# Reading a strand-pairing minibinder, edit by edit

## How the starting design sat

The target was a soluble ligand binding domain-containing protein from Hyphomicrobiales, and the binder was a 63-residue minibinder. Every structure and every binding outcome described here was computed; none was measured in a lab.

Target sequence: MSKHASWILAISLAIGAAGCATTPTVTSETVIVAGVGAVEVERIDVEVVTINPATRIVVVRQGQYAWRVMVPEIFGDLNAIRPGDRLQIRRVEGALLGARRAKRGARPEIVYTEEVSAPRFQNLPDRFVERSLTLTAKFESFDPATGIVNYVGPAGPRTHRVVDPDIANDLRRLRRGDMVDLTFAEAIHVVRL

Starting design: MKTRTYRIRFERDEDGKWHITEVKVKIDDGPMKDVEAFLEALLSSDVREALARILALGFPMAI

Modelled complex:
Amino acid sequence: MSKHASWILAISLAIGAAGCATTPTVTSETVIVAGVGAVEVERIDVEVVTINPATRIVVVRQGQYAWRVMVPEIFGDLNAIRPGDRLQIRRVEGALLGARRAKRGARPEIVYTEEVSAPRFQNLPDRFVERSLTLTAKFESFDPATGIVNYVGPAGPRTHRVVDPDIANDLRRLRRGDMVDLTFAEAIHVVRL
Amino acid sequence: MKTRTYRIRFERDEDGKWHITEVKVKIDDGPMKDVEAFLEALLSSDVREALARILALGFPMAI
């Protein structure tokens, strides 16, 4: 596994670590994201194994695969869940919603926001959490034919597929080596089953 | 609480490696403040580990 993809691979290890064996059950459905259109929602059923309320680390599992999840503060108190509880996690994978050249001399940064029931996500249950992230990265390339953007972030090279034509137009104005502020958003809803 | 915003700033060293120089948090319409409870641990951590702790369920494809 690449050491650069720890959180994707932590959640994807629940999904993808079952490689040649059982893959965790993931189902997909479509949700509308304002300004983007239809995107896939991943649904994963897990069992709570352990809970550490002080650190907010929860170990969850599906079948023989287990992983650690640090539950964001905005989800509130963890007292409502117990080991053995079954949870359904619904996640809209992060969509690229903005690309803008960073000002010369601006310090590289990540701005990460959590917001309860942000209006840009439609057709999600009430009390989902939007997680948005703007990061400063080095632009490498954008292929308009495939919609693929390549960039270098704080954790190394990254690739993303862009479907929004306005975002694609913004990316076409960039040149290799430009520092760019990229904005992603995802939504997460967790419910006890 | 309705919103929580982190601002994480970086510098590149002479070898081009990133390291975190600032972590601040804003809750709702409150002021942007240093993250006191985690600051020492975050500043001593590898960037990937620090981001994983802050981002929780993670934007792994983005960073």
């Amino acid at each position: 596994m690449s050491k650069h993809a720890s959180w994707i691979l932590a959640i994807s290890l629940a999904i993808g670590a079952a490689g040649c064996a059982t893959t965790p059950t993931v189902t997909s459905e479509t949700v509308i994201v304002a300004g983007v259109g239809a995107v896939e929602v991943e649904r994963i059923d897990v069992e709570v194994v352990t809970i550490n309320p002080a650190t907010r680390i929860v170990v969850v599992r599906q079948g023989q695969y287990a992983w650690r999840v640090m539950v964001p503060e905005i989800f509130g108190d963890l007292n409502a869940i117990r080991p053995g509880d079954r949870l359904q996690i619904r996640r809209v994978e992060g969509a690229l919603l903005g690309a803008r050249r960073a000002k010369r001399g601006a310090r590289p940064e990540i701005v990460y926001t959590e917001e309860v029931s942000a209006p840009r996500f439609q057709n999600l249950p009430d009390r989902f959490v939007e997680r948005s992230l703007t990061l400063t990265a080095k632009f490498e390339s954008f292929d308009p034919a495939t919609g693929i953007v390549n960039y270098v972030g704080p954790a190394g090279p990254r690739t993303h597929r862009v479907v929004d034509p306005d975002i694609a137009n913004d990316l076409r104005r960039l040149r290799r080596g430009d520092m760019v502020d990229l904005t992603f958003a995802e939504a997460i809803h967790v419910v006890r089953l | 609480m309705k919103t929580r915003t982190y601002r994480i700033r970086f510098e590149r060293d002479e070898d081009g490696k990133w390291h975190i120089t600032e972590v601040k948090v804003k809750i709702d319409d409150g002021p942007m403040k240093d993250v006191e409870a985690f600051l020492e641990a975050l500043l001593s951590s590898d960037v990937r580990e620090a981001l994983a702790r802050i981002l929780a369920l993670g934007f792994p494809m983005a960073i």

The binder's first strand lay alongside a target strand, with backbone hydrogen bonds from K2, R4, Y6, I8 and F10 to the target's V116, E114, Y112, I110 and P108. Between them, R9 formed a salt bridge with the target's E109. Helix 2 set V47, L51 and L55 against the target's P154, I110 and Y112. The C-terminal loop closed the other side: F59 lay across a broad patch including the target's Y112, L133 and F184, while A62 and I63 made backbone hydrogen bonds. This design was the first baseline.

## First strand, second helix and C-terminal loop

The first variant combined R7F and L51F with L57F. Its modelled interface deteriorated. On the strand, F7 left the target's E109 for V111, and in the loop F57 stayed against V69. The clearest loss was in helix 2, where F51 no longer held the target's I110 as L51 had. The bulkier ring perhaps fitted poorly there, though the three edits were not separated. The baseline stayed as it was.

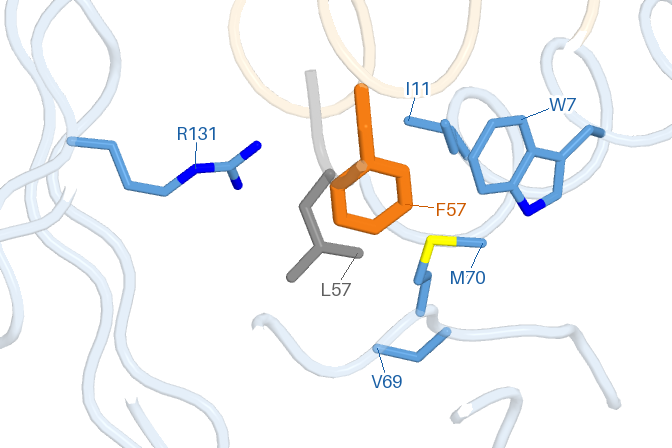
Close-up of L57F with the target's W7, I11, V69, M70 and R131; the old side chain is gray, the new one orange and the target's residues blue, with the old binder laid onto the new pose. The close-ups each come from a single predicted structure, whose polar contacts are dashed; the text counts only contacts that most of the models share.

Next came A56I, L57M and P60D, all near the end of helix 2 and the loop after it. The modelled interface deteriorated severely, and the prediction settled on no trustworthy placement, so new contacts could not be read. Before the edits, A56 and P60 only grazed the target's M70 and R158, while L57 rested on V69. Isoleucine's extra bulk at 56 may have crowded the site, but that is a guess. The baseline was unchanged.

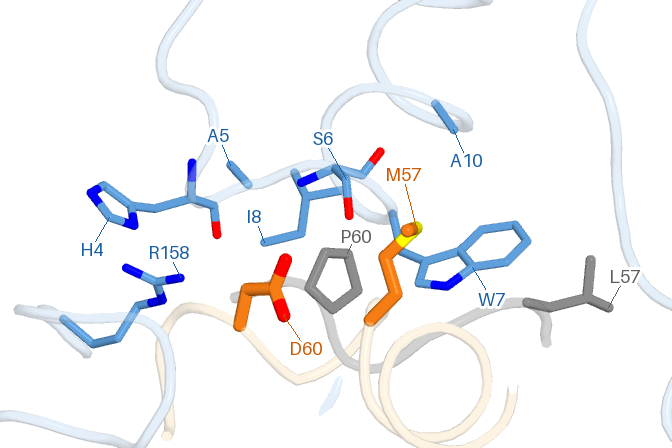
Close-up of L57M and P60D with the target's H4, A5, S6, W7, I8, A10 and R158, the variant laid onto the earlier design's pose.

Another variant carried T3K on the first strand, with M61D and A62L in the C-terminal loop. The modelled interface improved. K3 kept contact with the target's E115 and added T113. D61 gave up G94 but gained a backbone hydrogen bond to R158, and L62 kept both its backbone bond to Y151 and its contact with F184. Leucine's larger greasy surface probably suited F184 better than alanine's, although the gain belongs to the trio. All three edits entered the baseline.

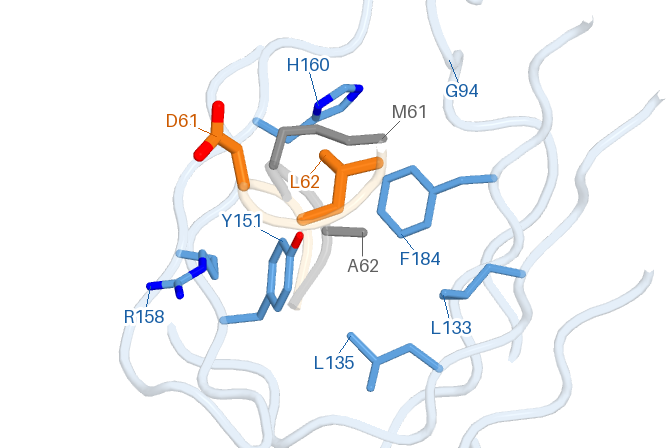
Close-up of A62L and M61D with the target's G94, L133, L135, Y151, R158, H160 and F184.

## The loop's greasy residues and the strand's far end

L57I, F59M and I63F changed three hydrophobic loop residues at once. The modelled interface held level. M59 kept the target's E186 but lost Y112, R131, S132, L133 and F184. Meanwhile I57 reached Y112, L62 added L133, and F63 kept its backbone bond to A155 while losing L135. The new greasy contacts may have offset the lost ones. With no gain, the baseline did not move.

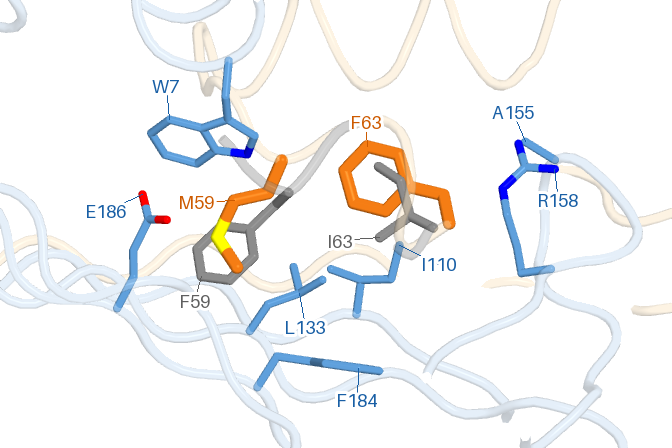
Close-up of I63F and F59M with the target's W7, I110, L133, A155, R158, F184 and E186.

The following variant joined I8V and F10P on the first strand to R48L on helix 2. The modelled interface deteriorated. V8 kept its backbone bond to the target's I110 but lost the side-chain contact, plausibly because valine is shorter than isoleucine. P10 lost both its backbone bond and its packing at P108. L48 stayed by A155 and removed a positive charge from the neighborhood of R158, yet the set still lost ground. The baseline was kept.

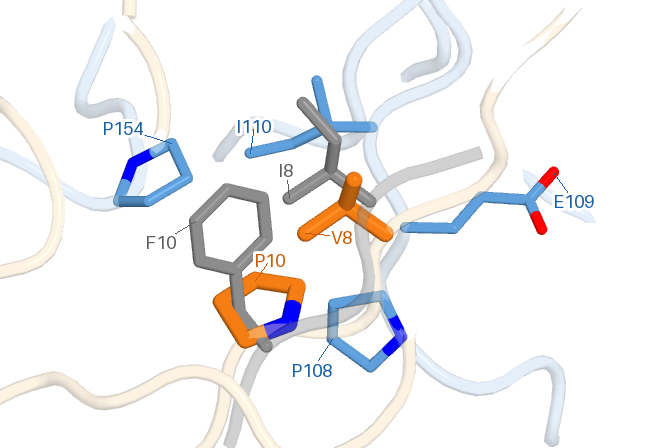
Close-up of F10P and I8V with the target's P108, E109, I110 and P154.

In the next variant, R7I sat on the strand, A56G at the end of helix 2 and I63V near the C-terminus. The modelled interface improved. V63 kept the target's I110, L133 and L135, kept its backbone bond to A155, and added P154. I7 and G56 touched the target only lightly, while the unedited E22 formed a salt bridge with R107. Valine, still greasy but smaller, seemed to fit its pocket well; the contacts say less about the other two edits. The baseline now included all three.

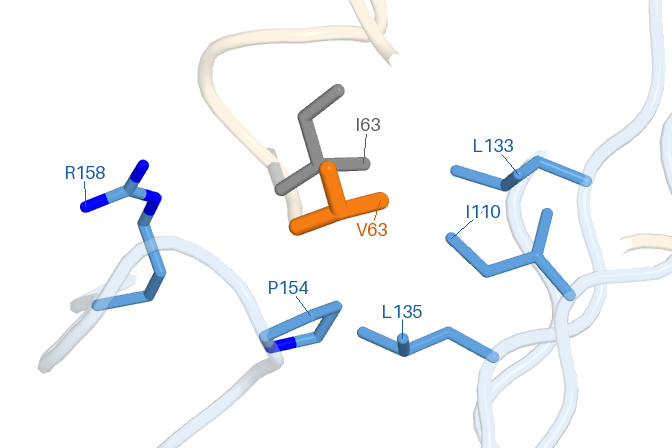
Close-up of I63V with the target's I110, L133, L135, P154 and R158.

## The end of helix 2 and its neighbors

L55P, F59V and D61Y were made together. The modelled interface deteriorated severely, and the binder moved on the target. L55 had covered the target's Y112 and L133 and made a backbone hydrogen bond to R131; P55 only brushed F184. V59 left its broad patch for R91, and Y61 lost the backbone bond to R158. Proline tends to disrupt helices, which may have contributed to the shift. None of these edits was carried forward.

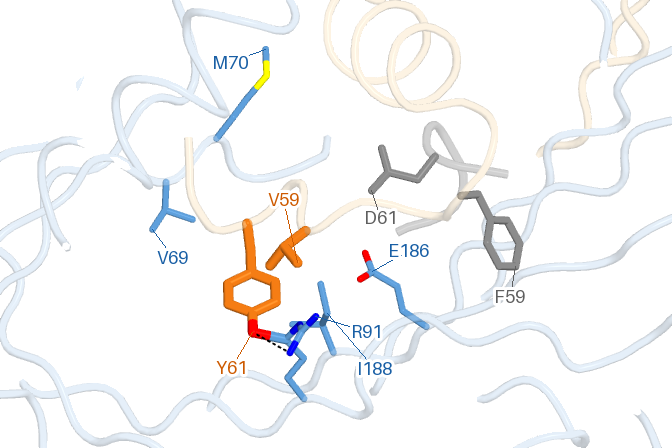
Close-up of F59V and D61Y with the target's V69, M70, R91, E186 and I188, the old binder laid onto the new pose.

One variant paired K2Y and I8N on the strand side with G58H in the C-terminal loop. The modelled interface deteriorated severely, with no reliable placement from which to read contacts. In the baseline, K2 bonded through its backbone to the target's V116, I8 both bonded to and covered I110, and G58 had no lasting contact. Asparagine's polar side chain was probably a poor match for greasy I110. The baseline remained in place.

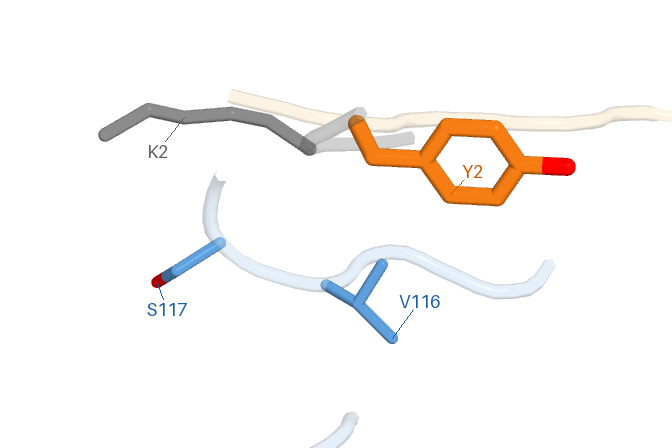
Close-up of K2Y with the target's V116 and S117.

W18M on the second strand was then combined with L55M on helix 2 and L57E just after it. The modelled interface improved. M18 kept only the target's P154, giving up P108 and G153, while M55 preserved every contact L55 had made. E57 exchanged a backbone bond to R131 for a salt bridge with R68. That pairing of opposite charges is the likeliest source of the gain, though no variant isolated it. The three edits joined the baseline.

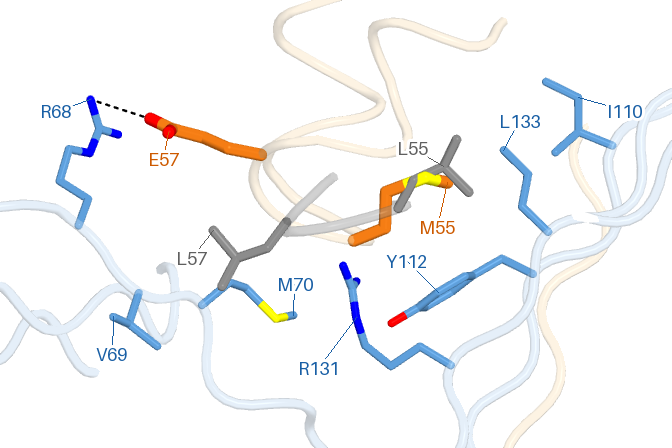
Close-up of L55M and L57E with the target's R68, V69, M70, I110, Y112, R131 and L133.

## The outer face of helix 2 and the loop's edge

F38L, V47P and R53H came next, the first in a loop and the others in helix 2. The modelled interface was essentially unchanged. None of the three positions held the target in the baseline, and none did afterward, which probably explains the flat result. Small contacts appeared elsewhere, from F10 to the target's E109 and from M18 to A155. The baseline stood.

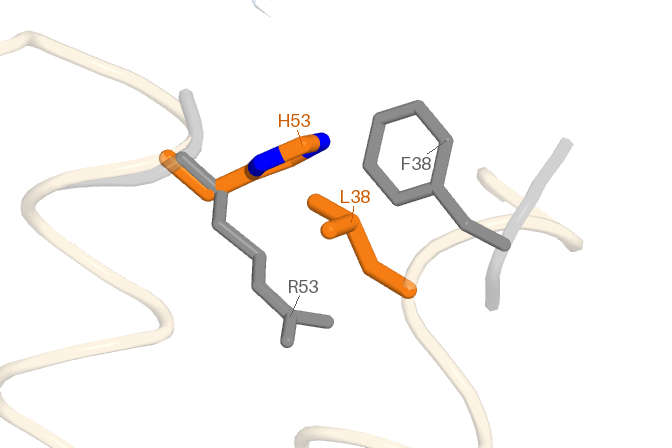
Close-up of R53H and F38L, with no target residue close enough to be drawn.

R48K, G58S and P60L formed another variant away from the main contacts. The modelled interface stayed about where it was. K48 kept the positive charge and still made no lasting contact. S58 came near the target's R131 and E186, and L60 near R158, but only faintly. Such marginal contacts would be expected to change little, and the baseline was retained.

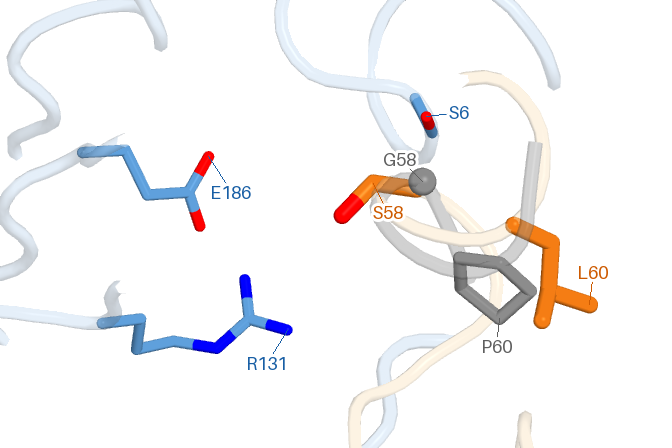
Close-up of G58S and P60L with the target's S6, R131 and E186.

## Charge and packing along the first strand and loop

Three strand residues changed together in R4E, I8V and R9F. The modelled interface deteriorated severely, and the binder shifted. E4 kept its backbone bond to the target's E114 but lost E73 and placed a negative charge near E114's own. V8 again lost its side-chain contact with I110, and F9 touched E109 without the salt bridge. Repulsion between E4 and E114 may have contributed. The baseline carried on without these edits.

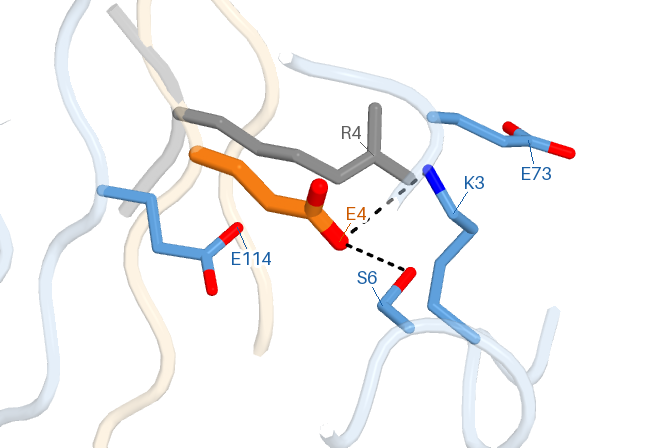
Close-up of R4E with the target's K3, S6, E73 and E114.

R9E, E57L and L62A went in together. The modelled interface deteriorated severely, again with a displaced binder. E9 swapped partners, bridging to the target's R107 while facing the like charge of E109. L57 lost the salt bridge with R68, and A62 lost L133, F184 and the backbone bond to Y151. Alanine was probably too small to cover that greasy patch, but the edits cannot be ranked by blame. The baseline was left alone.

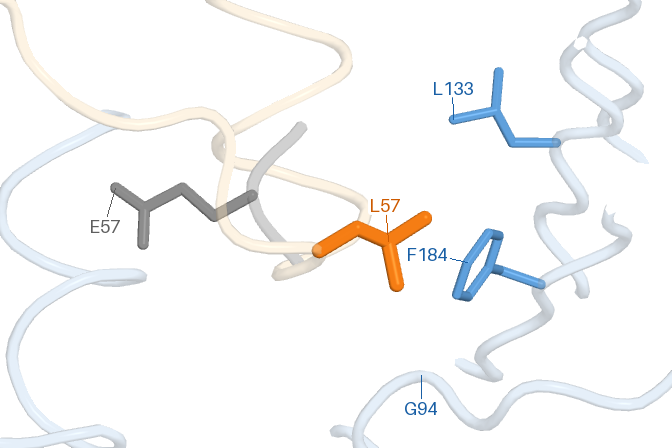
Close-up of E57L with the target's G94, L133 and F184, the old binder laid onto the new pose.

The next variant held K3R and F10L on the strand and F59D in the loop. The modelled interface deteriorated severely, and the binder adopted a different placement. R3 formed a salt bridge with the target's E115, and L10 kept I110 and P154 while regaining a backbone bond to P108. D59, however, lost all of F59's contacts: Y112, R131, S132, L133 and E186. A small charged side chain could hardly replace a large aromatic one there, which is the likeliest reason. No edit was kept.

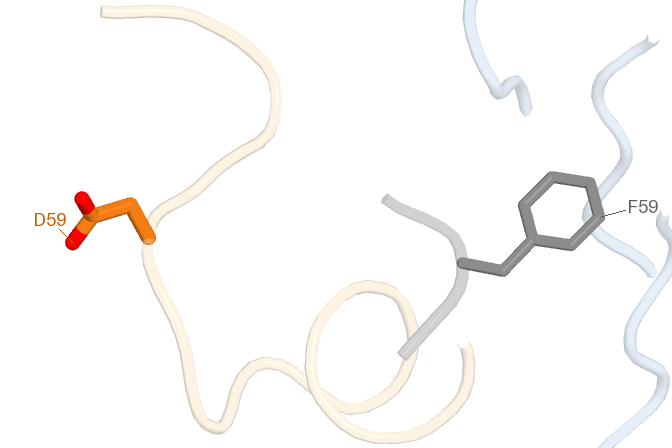
Close-up of F59D with the old binder laid onto the new pose and no target residue close enough to be drawn.

R4Y, F59M and V63A followed. The modelled interface deteriorated severely, and no dependable placement emerged. The baseline's R4 had lain against the target's E73, F59 across its broad patch, and V63 against I110 and P154. F59M had been part of an earlier variant that held level, so it may not be the main culprit; R4Y also removed a positive charge from beside the acidic E73 and E114. The contacts cannot settle it, and the baseline stayed.

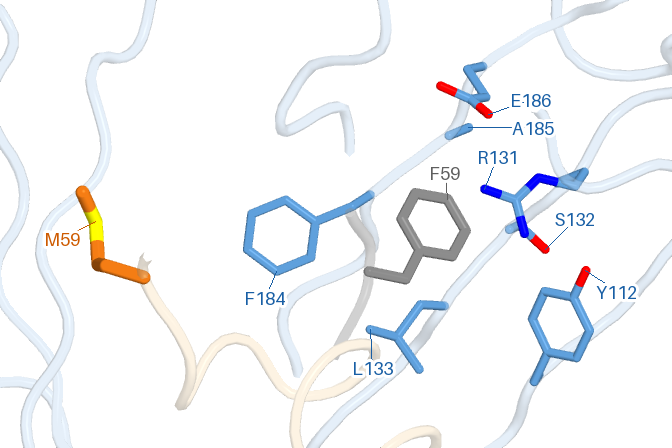
Close-up of F59M with the target's Y112, R131, S132, L133, F184, A185 and E186, the variant laid onto the earlier design's pose.

## Positions 57, 18 and their strand partners

R9E returned, this time with M18Y and E57N. The modelled interface deteriorated. Y18 added the target's P108 to P154, and N57 touched I11 and made a backbone bond to R131. Against that, E9 again faced E109, and N57 had no charge to pair with R68. Losing that charge pair may have outweighed the added contacts. The baseline was not replaced.

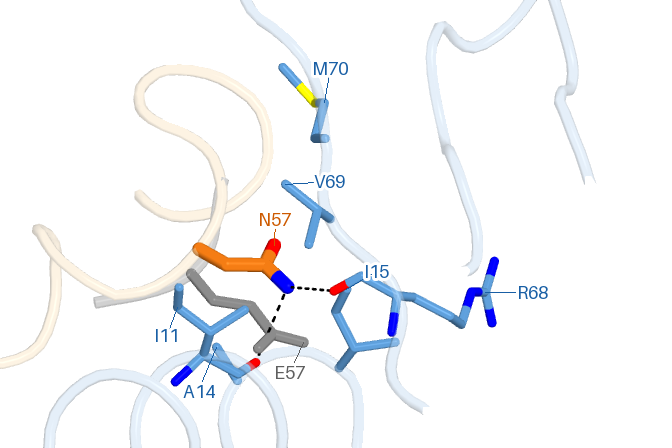
Close-up of E57N with the target's I11, A14, I15, R68, V69 and M70.

Y6H, R9K and E57Y made up another variant. The modelled interface deteriorated. H6 kept the backbone bond to the target's Y112 but lost the side-chain packing, and K9 kept its positive charge without holding the salt bridge to E109. Y57 found L9, V69 and I188, plus a backbone bond to R131, but lost R68. Histidine's smaller, more polar ring was probably a weaker partner for Y112. The baseline persisted.

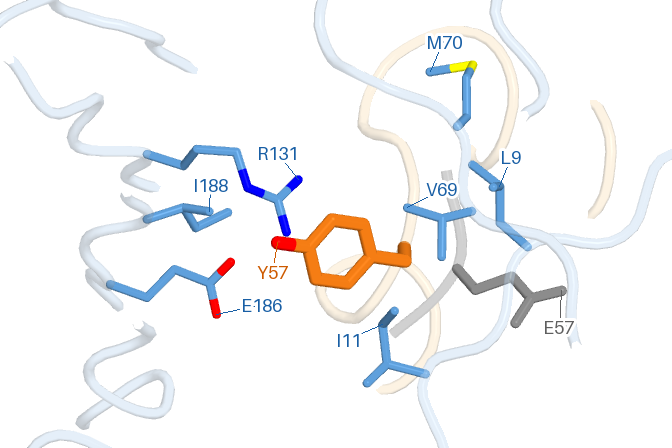
Close-up of E57Y with the target's L9, I11, V69, M70, R131, E186 and I188.

F10M, M18F and F59Y were tried as a set. The modelled interface deteriorated severely, and the binder shifted. M10 kept the target's I110 but lost P154, while F18 still covered P154. Y59 lost F59's whole patch and merely skimmed R158. Tyrosine's added hydroxyl may have suited that largely greasy site poorly, but the shared shift blurs the cause. These edits were dropped.

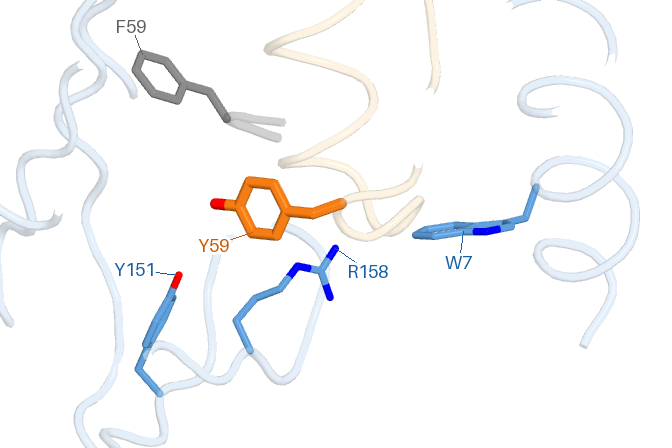
Close-up of F59Y with the target's W7, Y151 and R158, the old binder laid onto the new pose.

## The full interface

The best design was therefore the baseline set by W18M, L55M and L57E, on top of T3K, M61D, A62L, R7I, A56G and I63V. Its modelled interface was far better than the starting design's, and its placement was predicted with confidence.

Final design: MKKRTYIIRFERDEDGKMHITEVKVKIDDGPMKDVEAFLEALLSSDVREALARIMGEGFPDLV

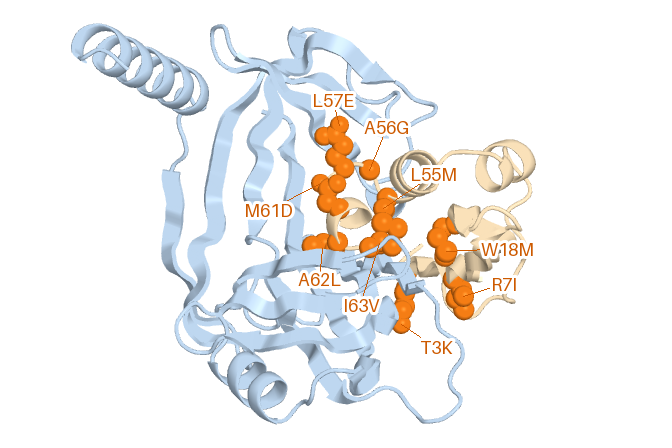
The whole final complex, with the target pale blue, the binder pale orange and the side chains that differ from the start shown as orange spheres.

## What this target wants from a binder

The predictions favored a first strand that pairs with the target's strand from I110 to V116 and also offers the right side chains. Backbone pairing was not enough: it survived at 4, 6 and 8 in variants that still lost ground. Isoleucine at 8 and tyrosine at 6 suited the target's I110 and Y112. Arginine at 4 and 9 suited the acidic E73, E114 and E109; every replacement tried at either position came in a losing variant. Phenylalanine at 10 was likewise never replaced without a loss, though always alongside other edits.

In the loop, the predictions favored a large aromatic without a polar group at 59. Valine, aspartate and tyrosine all appeared in severe losses, while methionine held level once and lost badly once. Leucine at 62 and valine at 63 supplied greasy cover, and alanine looked too small at both. Aspartate at 61 offered a backbone bond to R158.

Around the end of helix 2, methionine at 55, a small residue at 56 and glutamate at 57, facing the target's R68, did best. At 18, methionine against P154 was enough, and larger aromatics did not improve on it.

The things to avoid were negative charge at 4 beside E114, proline at 55, and polar or undersized replacements in the greasy patches. Positions 38, 47 and 53 tolerated the edits tried and seem safer places for change. Because edits always came in threes, each of these preferences is a lead for single-edit tests, not a settled rule.